A nanobody approaching this site had to satisfy two kinds of chemistry at once: leucines and aromatic rings that favor burial away from water, and nearby polar groups that need hydrogen-bond partners once that water is displaced. The target was a SAM-dependent methyltransferase from the Patescibacteria group, possibly a single domain of it. All structures and binding effects here were computed, and only experiments could confirm them.

Target: MTTSNLLKHTSHNPLQQLLIRNYYQRLIALLKKLPVVSILDAGCGEGFTLNRLRSERIGKQLSGIDNSTAALKLAIKIHPRFHYTAGNIYKLPYPAGKFDLVICTEVLEHLQYPVTAVNEVKRVSQKYCLFSVPHEPWFRLVNFFRGKYISTWGNHPEHIQHWSKMSFSRLISQTGLKLIAEITAFPWLIILAKKNHSN

Starting nanobody: QVQLVESGGGLVQAGGSLRLSCAASGSTFNWVVMGWYRQAPGKQRELVAAIFSNGFILYADSVKGRFTISRDNAKNTVYLQMNSLKPGDTAVYYCNLILPVGKDLEEYWGQGTQVTVSS

Structure prediction before any mutation:
Amino acid sequence: MTTSNLLKHTSHNPLQQLLIRNYYQRLIALLKKLPVVSILDAGCGEGFTLNRLRSERIGKQLSGIDNSTAALKLAIKIHPRFHYTAGNIYKLPYPAGKFDLVICTEVLEHLQYPVTAVNEVKRVSQKYCLFSVPHEPWFRLVNFFRGKYISTWGNHPEHIQHWSKMSFSRLISQTGLKLIAEITAFPWLIILAKKNHSN
Amino acid sequence: QVQLVESGGGLVQAGGSLRLSCAASGSTFNWVVMGWYRQAPGKQRELVAAIFSNGFILYADSVKGRFTISRDNAKNTVYLQMNSLKPGDTAVYYCNLILPVGKDLEEYWGQGTQVTVSS
Repeated sequence: MTTSNLLKHTSHNPLQQLLIRNYYQRLIALLKKLPVVSILDAGCGEGFTLNRLRSERIGKQLSGIDNSTAALKLAIKIHPRFHYTAGNIYKLPYPAGKFDLVICTEVLEHLQYPVTAVNEVKRVSQKYCLFSVPHEPWFRLVNFFRGKYISTWGNHPEHIQHWSKMSFSRLISQTGLKLIAEITAFPWLIILAKKNHSN
Repeated sequence: QVQLVESGGGLVQAGGSLRLSCAASGSTFNWVVMGWYRQAPGKQRELVAAIFSNGFILYADSVKGRFTISRDNAKNTVYLQMNSLKPGDTAVYYCNLILPVGKDLEEYWGQGTQVTVSS
């Protein structure tokens, strides 16, 4: 059994590898200087991002949570060094401020209620949050108005949220997080944000 | 389902020109990069040219100045204009498309079109 995330990280396509390498280089550059010990990857999939953080010596206590038991089974097999939990991003099973940094990459575009998810990520973070989503061009909004992306709740094989740089920034900042960095790692958007206080 | 159909290959004399086309069908509005690869007998597949949805274009050194990649967004079709062809350009040419799907970049390939350059 192979998930799409596993195929991405084992691909031999040089264009795909170039895009993925650039994404992680930009992600790591944002995180490398943060004074963080505990990190949660909310929507961790098979654990490739967690493994990359470990190899770059970012943080010391790395945890992942995902709603896909299939992805977590592979994560335990491939990247067994991290603490994995099955769970729901709308109600994370952690107290407020549990982690120095919470990462939420490539999750929000699949959610019916992205603000609820951002608030949960904010709640369980002590200080920092990082988010990323695909950068959608303006003509994707035309297809969205056709209604083709509204589907049954919980079954999202395609993107149901579409983000410009401005709308993504607004989504994060409206929850009260302070935006530290907003970058494009084509074709993805990345925001690093922090809480104004630990409560 | 995404499908890629190449056309425009064939036999041509050295110094000649060919124009390859790759038509993409299916849901490809969120494409990231489309490109051409080639594989000669006994050799590894190599990137020839790529066009990114943000406007960037890449060429292999061996084809710079001779090949031009372009895209017709309305037709979801990418083209490779190949001028000043050399026998060393003989290969099967493959179209490649990369789309984002969740945390992944999914790749799609055409079946290939043969280009043969005779001396």

Numbering runs sequentially along each chain, without an antibody scheme. Initially, the binder's V33, Y37, L47, A50 and I98 surrounded target L15, while its Y37, N96 and E107 hydrogen-bonded to target N13. Each mutant was made from, and compared with, the best design so far, called the working design.

The first mutant, G102A with D104E in CDR3, was predicted to bind more weakly. The glycine backbone had hydrogen-bonded to target H159, and the aspartate to target S4 and N5. Added bulk at either position may have disturbed the loop, but the mutant could not be placed reliably, so its contacts were unknown.

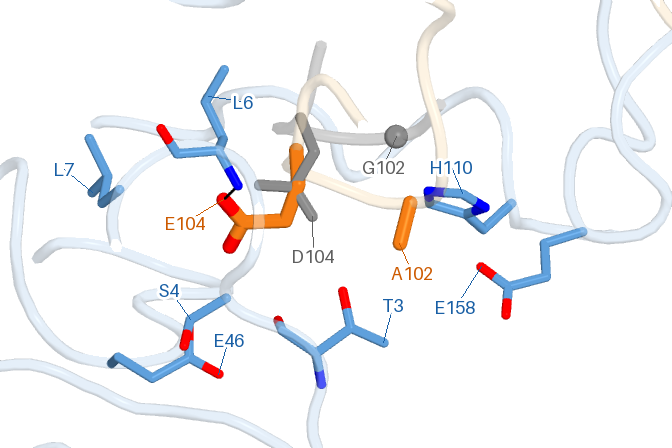
D104E and G102A near target S4, H110 and E158, with old side chains gray, new ones orange and target residues blue. The close-ups each come from a single predicted structure, whose polar contacts are dashed; the discussion ignores those that don't recur across predictions.

Pairing F29S in CDR1 with E107Q in CDR3 weakened predicted binding greatly. The phenylalanine had rested against target F139 and R140, and the glutamate had hydrogen-bonded to target N13. A ring and a charge disappeared together, and with no dependable model of the complex, neither loss could be singled out.

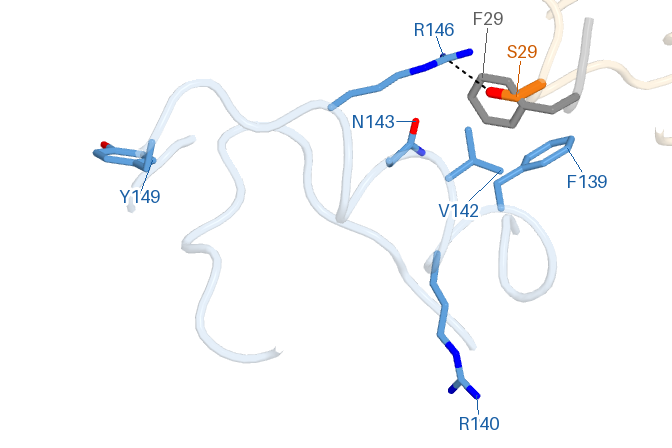
F29S beside target F139 and R140.

V32A in CDR1 plus N54T in CDR2 was predicted to bind more weakly. The valine had nestled among target L19, F186 and P187, and the asparagine had also touched that phenylalanine. Alanine plausibly covered less of this greasy patch, although the new arrangement was uncertain.

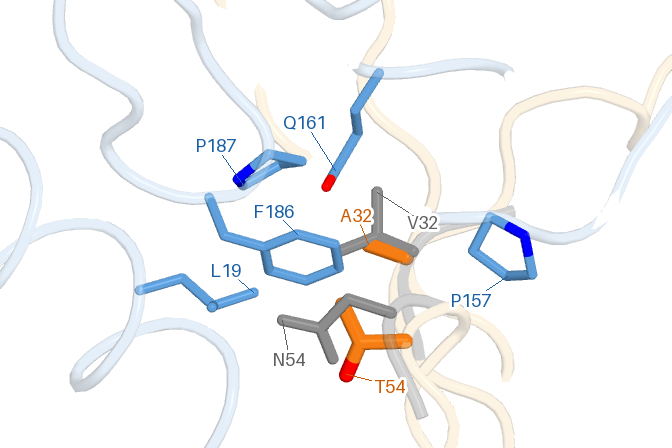
V32A and N54T near target L19, F186 and P187.

With V32Y and the CDR2 swap S53T, predicted binding also fell. The serine had only grazed target F186. Tyrosine may have been too large for the space valine occupied, but no trustworthy placement emerged to check this.

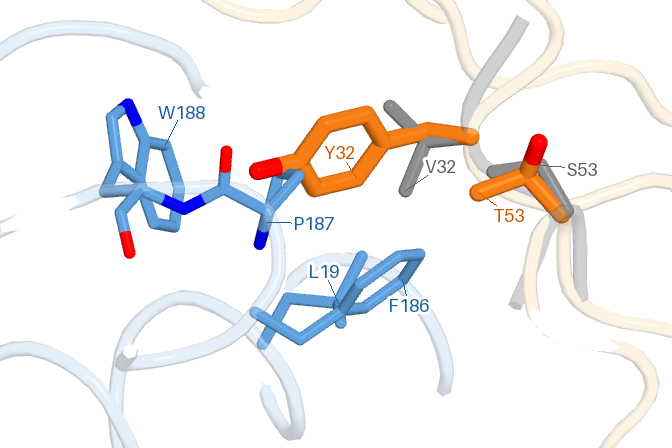
V32Y and S53T near target L19 and F186, overlaid on the earlier design's pose.

The mutant carrying F29Y and V32S was expected to bind more weakly. Tyrosine preserved the ring that had met target F139, whereas serine offered a hydroxyl where valine had touched hydrocarbon. That made serine a reasonable suspect, though the binding mode was unresolved.

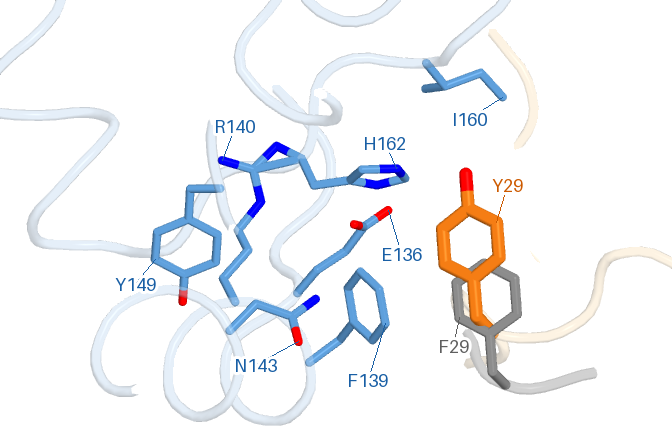
F29Y near target F139, R140 and Y149.

G102R and L105I, both in CDR3, gave much weaker predicted binding. The leucine had lain against target Q16, L19, I20 and W188, with a backbone hydrogen bond to the glutamine. Isoleucine branches closer to the backbone, and arginine is far bulkier than glycine, so either might have distorted the loop. No firm placement was found.

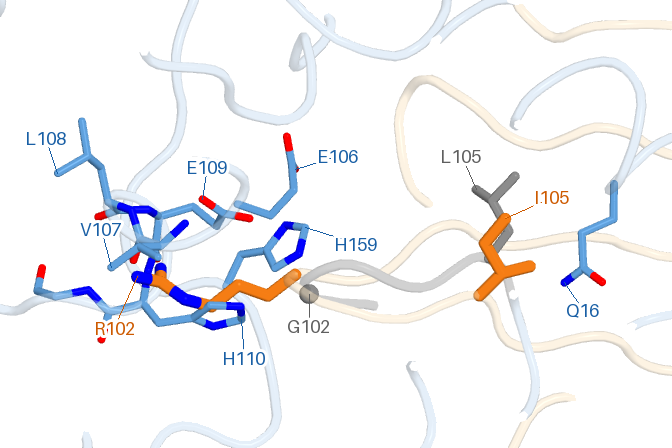
L105I and G102R near target Q16, E109 and H159, overlaid on the earlier design's pose.

Predicted binding dropped steeply with F29D and E107T. Again the ring beside target F139 and the carboxylate beside target N13 were removed together, leaving the complex poorly defined and their effects inseparable. The starting sequence remained the working design.

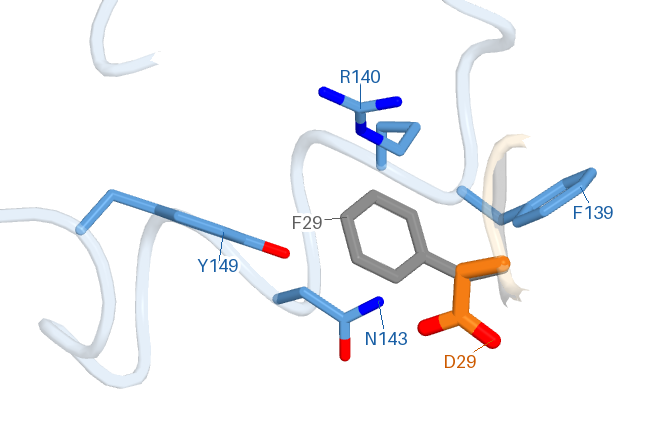
F29D near target F139 and R140, overlaid on the earlier design's pose.

P100L, a single swap in CDR3, was predicted to bind more tightly. Proline had merely brushed target H159, whereas leucine settled against target P134, P187 and W188. Burying this nonpolar surface apparently outweighed losses elsewhere: binder K103 gave up its hydrogen bond to the backbone of target G43, and binder D104 no longer pressed against target N5 and K8. This mutant became the working design.

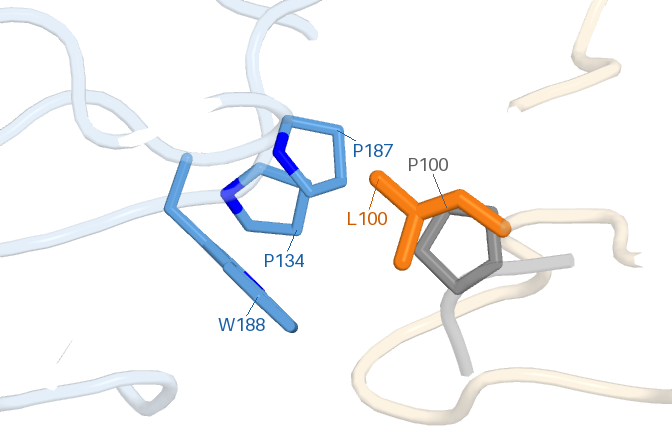
P100L with target P134, P187 and W188.

Combining A50W in CDR2 with G102Y produced far weaker predicted binding. The alanine had touched target L15, while the glycine now skimmed target H110 and P134. Large rings replacing such small residues could have caused crowding, though the model was too uncertain to show it.

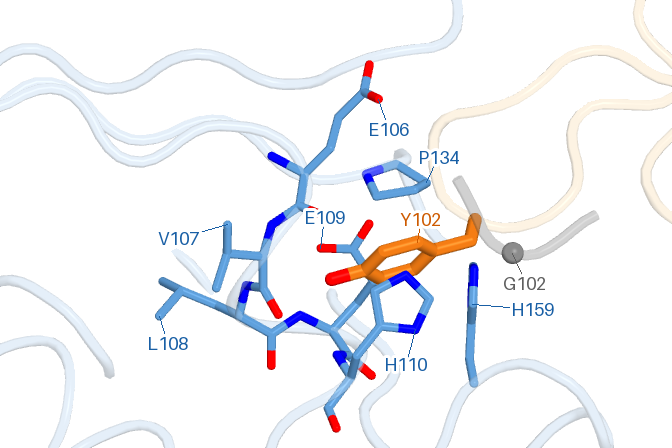
G102Y near target H110, P134 and H159, overlaid on the earlier design's pose.

V32N with F52I in CDR2 was predicted to bind much more weakly. Both original residues had leaned on target F186. A polar amide and the loss of an aromatic face probably suited that surface poorly, but the new contacts could not be established.

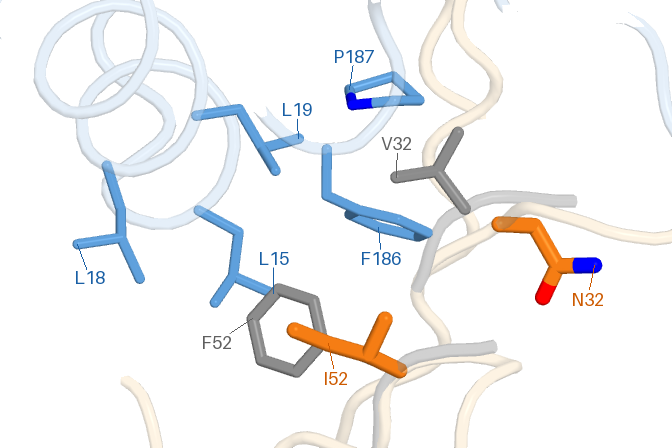
F52I and V32N near target L19 and F186, overlaid on the earlier design's pose.

When V32S accompanied V101I in CDR3, predicted binding fell sharply and the nanobody's position was unclear. V101 had made no lasting contact with the target. Every mutant replacing V32 had now fared worse, suggesting that a compact, branched hydrocarbon fitted beside target L19, F186 and P187, although each had carried a second swap.

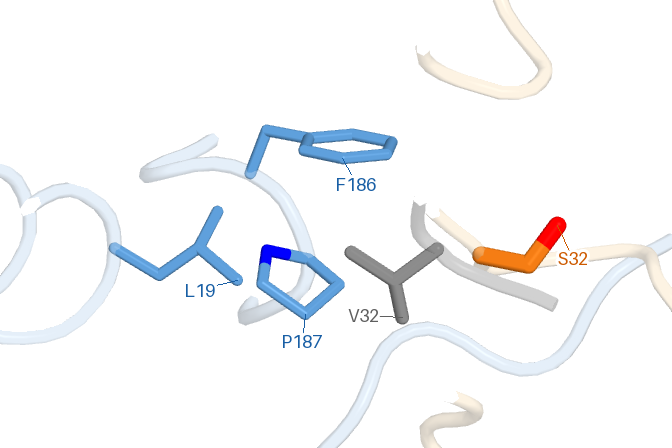
V32S near target L19, F186 and P187, overlaid on the earlier design's pose.

F29S together with K103F in CDR3 was predicted to bind more tightly. The lysine had touched target E106 and made a backbone hydrogen bond to target K8. Phenylalanine instead lodged among target Y23, E106, E109, S132, V133, P134 and W188, its backbone hydrogen-bonding to the tryptophan. Binder D104 gained a salt bridge to target K8, though it loosened against target S4 and approached the like-charged target E106.

Serine 29 made no persistent contact, so filling the pocket at 103 was the likelier source of the gain. The ring at 29 was evidently dispensable here, which cast suspicion on the earlier swaps at 107. Both changes entered the working design.

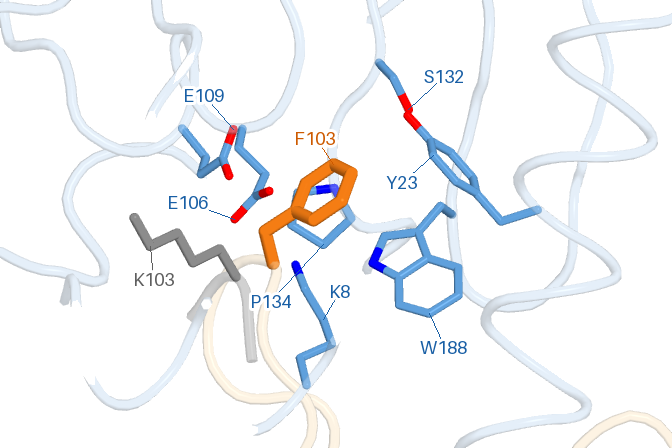
K103F among target Y23, E106, P134 and W188.

For S53R with E107D, the prediction was tighter binding. Where serine had scarcely reached target F186, arginine lay against both it and target W138, and binder N30 also met that tryptophan. Arginine's long chain and flat, charged tip generally suit aromatic faces. Aspartate kept the negative charge and the hydrogen bond to target N13. The added contacts may explain the gain, but neither swap was tested alone. Both were carried forward.

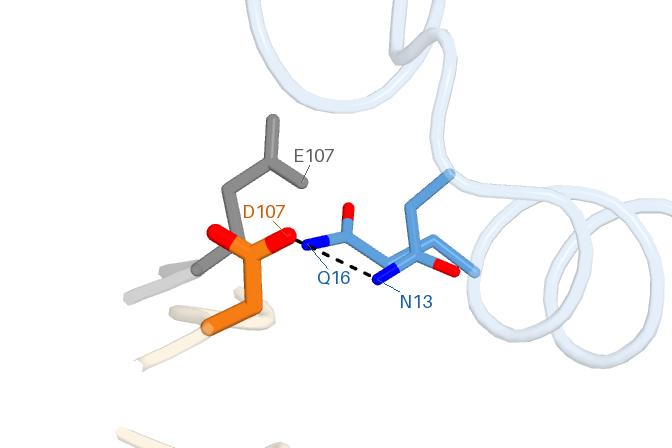
E107D beside target N13 and Q16.

L105K on its own was predicted to bind far more weakly, and gave no credible complex. Leucine had been tucked against target Q16, L19 and W188, where a lysine would presumably pay heavily to shed the water around its charge.

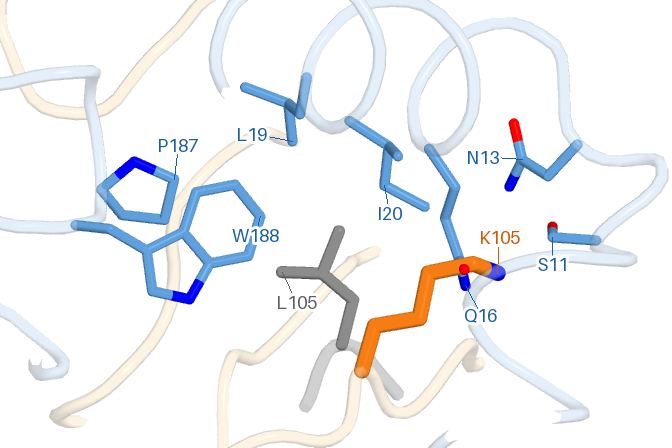
L105K near target Q16, L19 and W188, overlaid on the earlier design's pose.

R53S and F103D together caused a large loss of predicted binding. The arginine that had covered target W138 was gone, and a carboxylate replaced the ring next to target E106. Repulsion and an emptied pocket were plausible causes, but with two swaps and no reliable structure, this remained an inference.

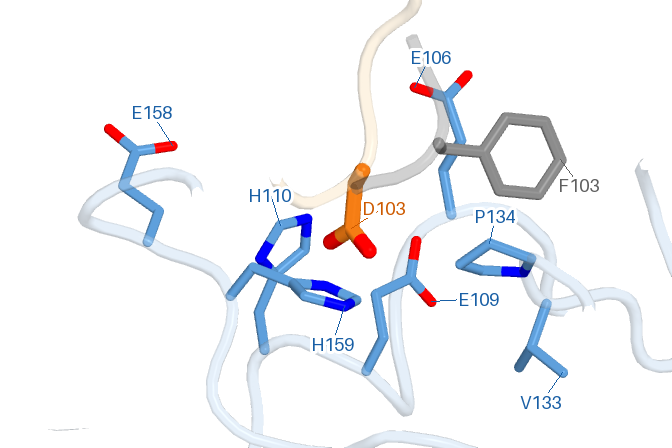
F103D near target E106, E109 and P134, overlaid on the earlier design's pose.

With L105E, predicted binding was far weaker and the placement doubtful. Since both charges had now been disfavored in isolation, the space beside target L19 and W188 seemed to need a nonpolar occupant.

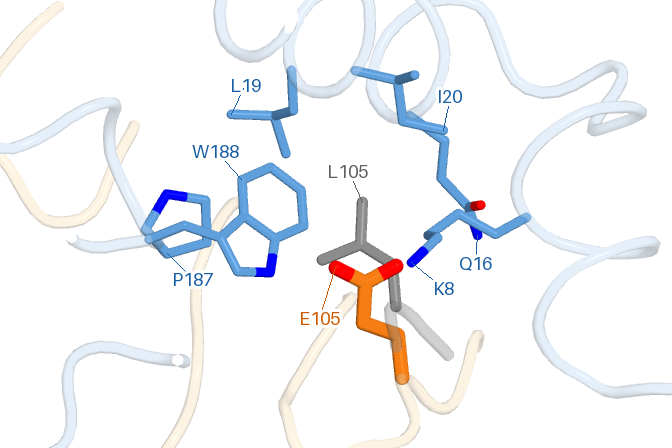
L105E near target L19, I20 and W188, overlaid on the earlier design's pose.

D104E with L105F was predicted to bind more weakly. Phenylalanine kept leucine's neighbors and added target K8 and I20. Glutamate retained the hydrogen bond to target S4 and moved clear of target E106, but lost the salt bridge to target K8. Binder F103 reached target E109 yet lost its backbone bond to target W188, while binder L100 left target P134 and binder N30 left target W138. The larger side chains may have nudged the nanobody out of its fit, and neither was kept.

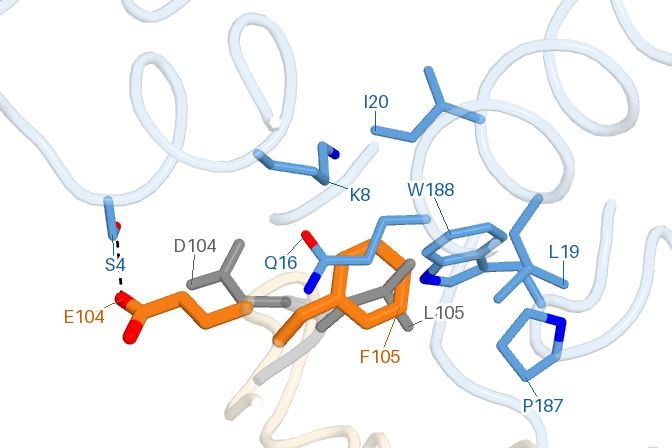
L105F and D104E near target S4, K8, L19 and W188.

The best design overall therefore carried F29S, S53R, P100L, K103F and E107D. It was predicted to bind far more tightly than the starting nanobody, with a confidently modelled interface.

Final nanobody: QVQLVESGGGLVQAGGSLRLSCAASGSTSNWVVMGWYRQAPGKQRELVAAIFRNGFILYADSVKGRFTISRDNAKNTVYLQMNSLKPGDTAVYYCNLILLVGFDLEDYWGQGTQVTVSS

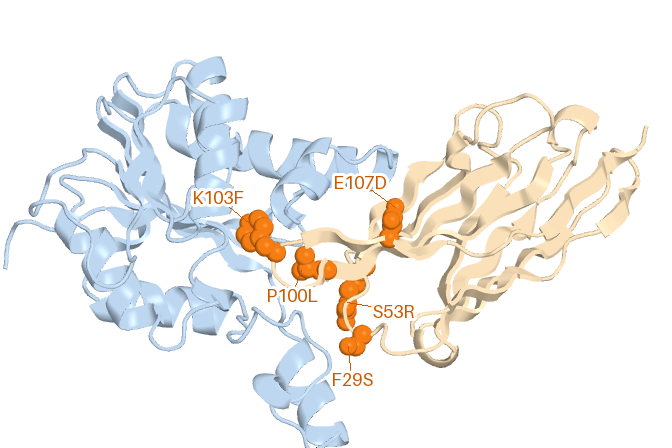
The final complex, with the target pale blue, the binder pale orange and side chains that differ from the start as orange spheres.

The predictions favored a nonpolar CDR3 grip around target W188, with leucine at binder position 100, phenylalanine at 103 and leucine at 105. Single swaps supported the two leucines, while the evidence for phenylalanine came from paired changes. Binder V32 and F52 covered target L19 and F186, arginine at 53 extended that cover to target W138, and binder V33, Y37, L47, A50 and I98 enclosed target L15.

The favored polar contacts were an aspartate at binder position 104 for target S4 and K8, and an acidic residue at 107 joining binder Y37 and N96 around target N13. The clearest thing to avoid was a charge at 105. With less certainty, the predictions also discouraged an acid at 103, replacing V32, lengthening D104, and adding bulk at 50 or 102.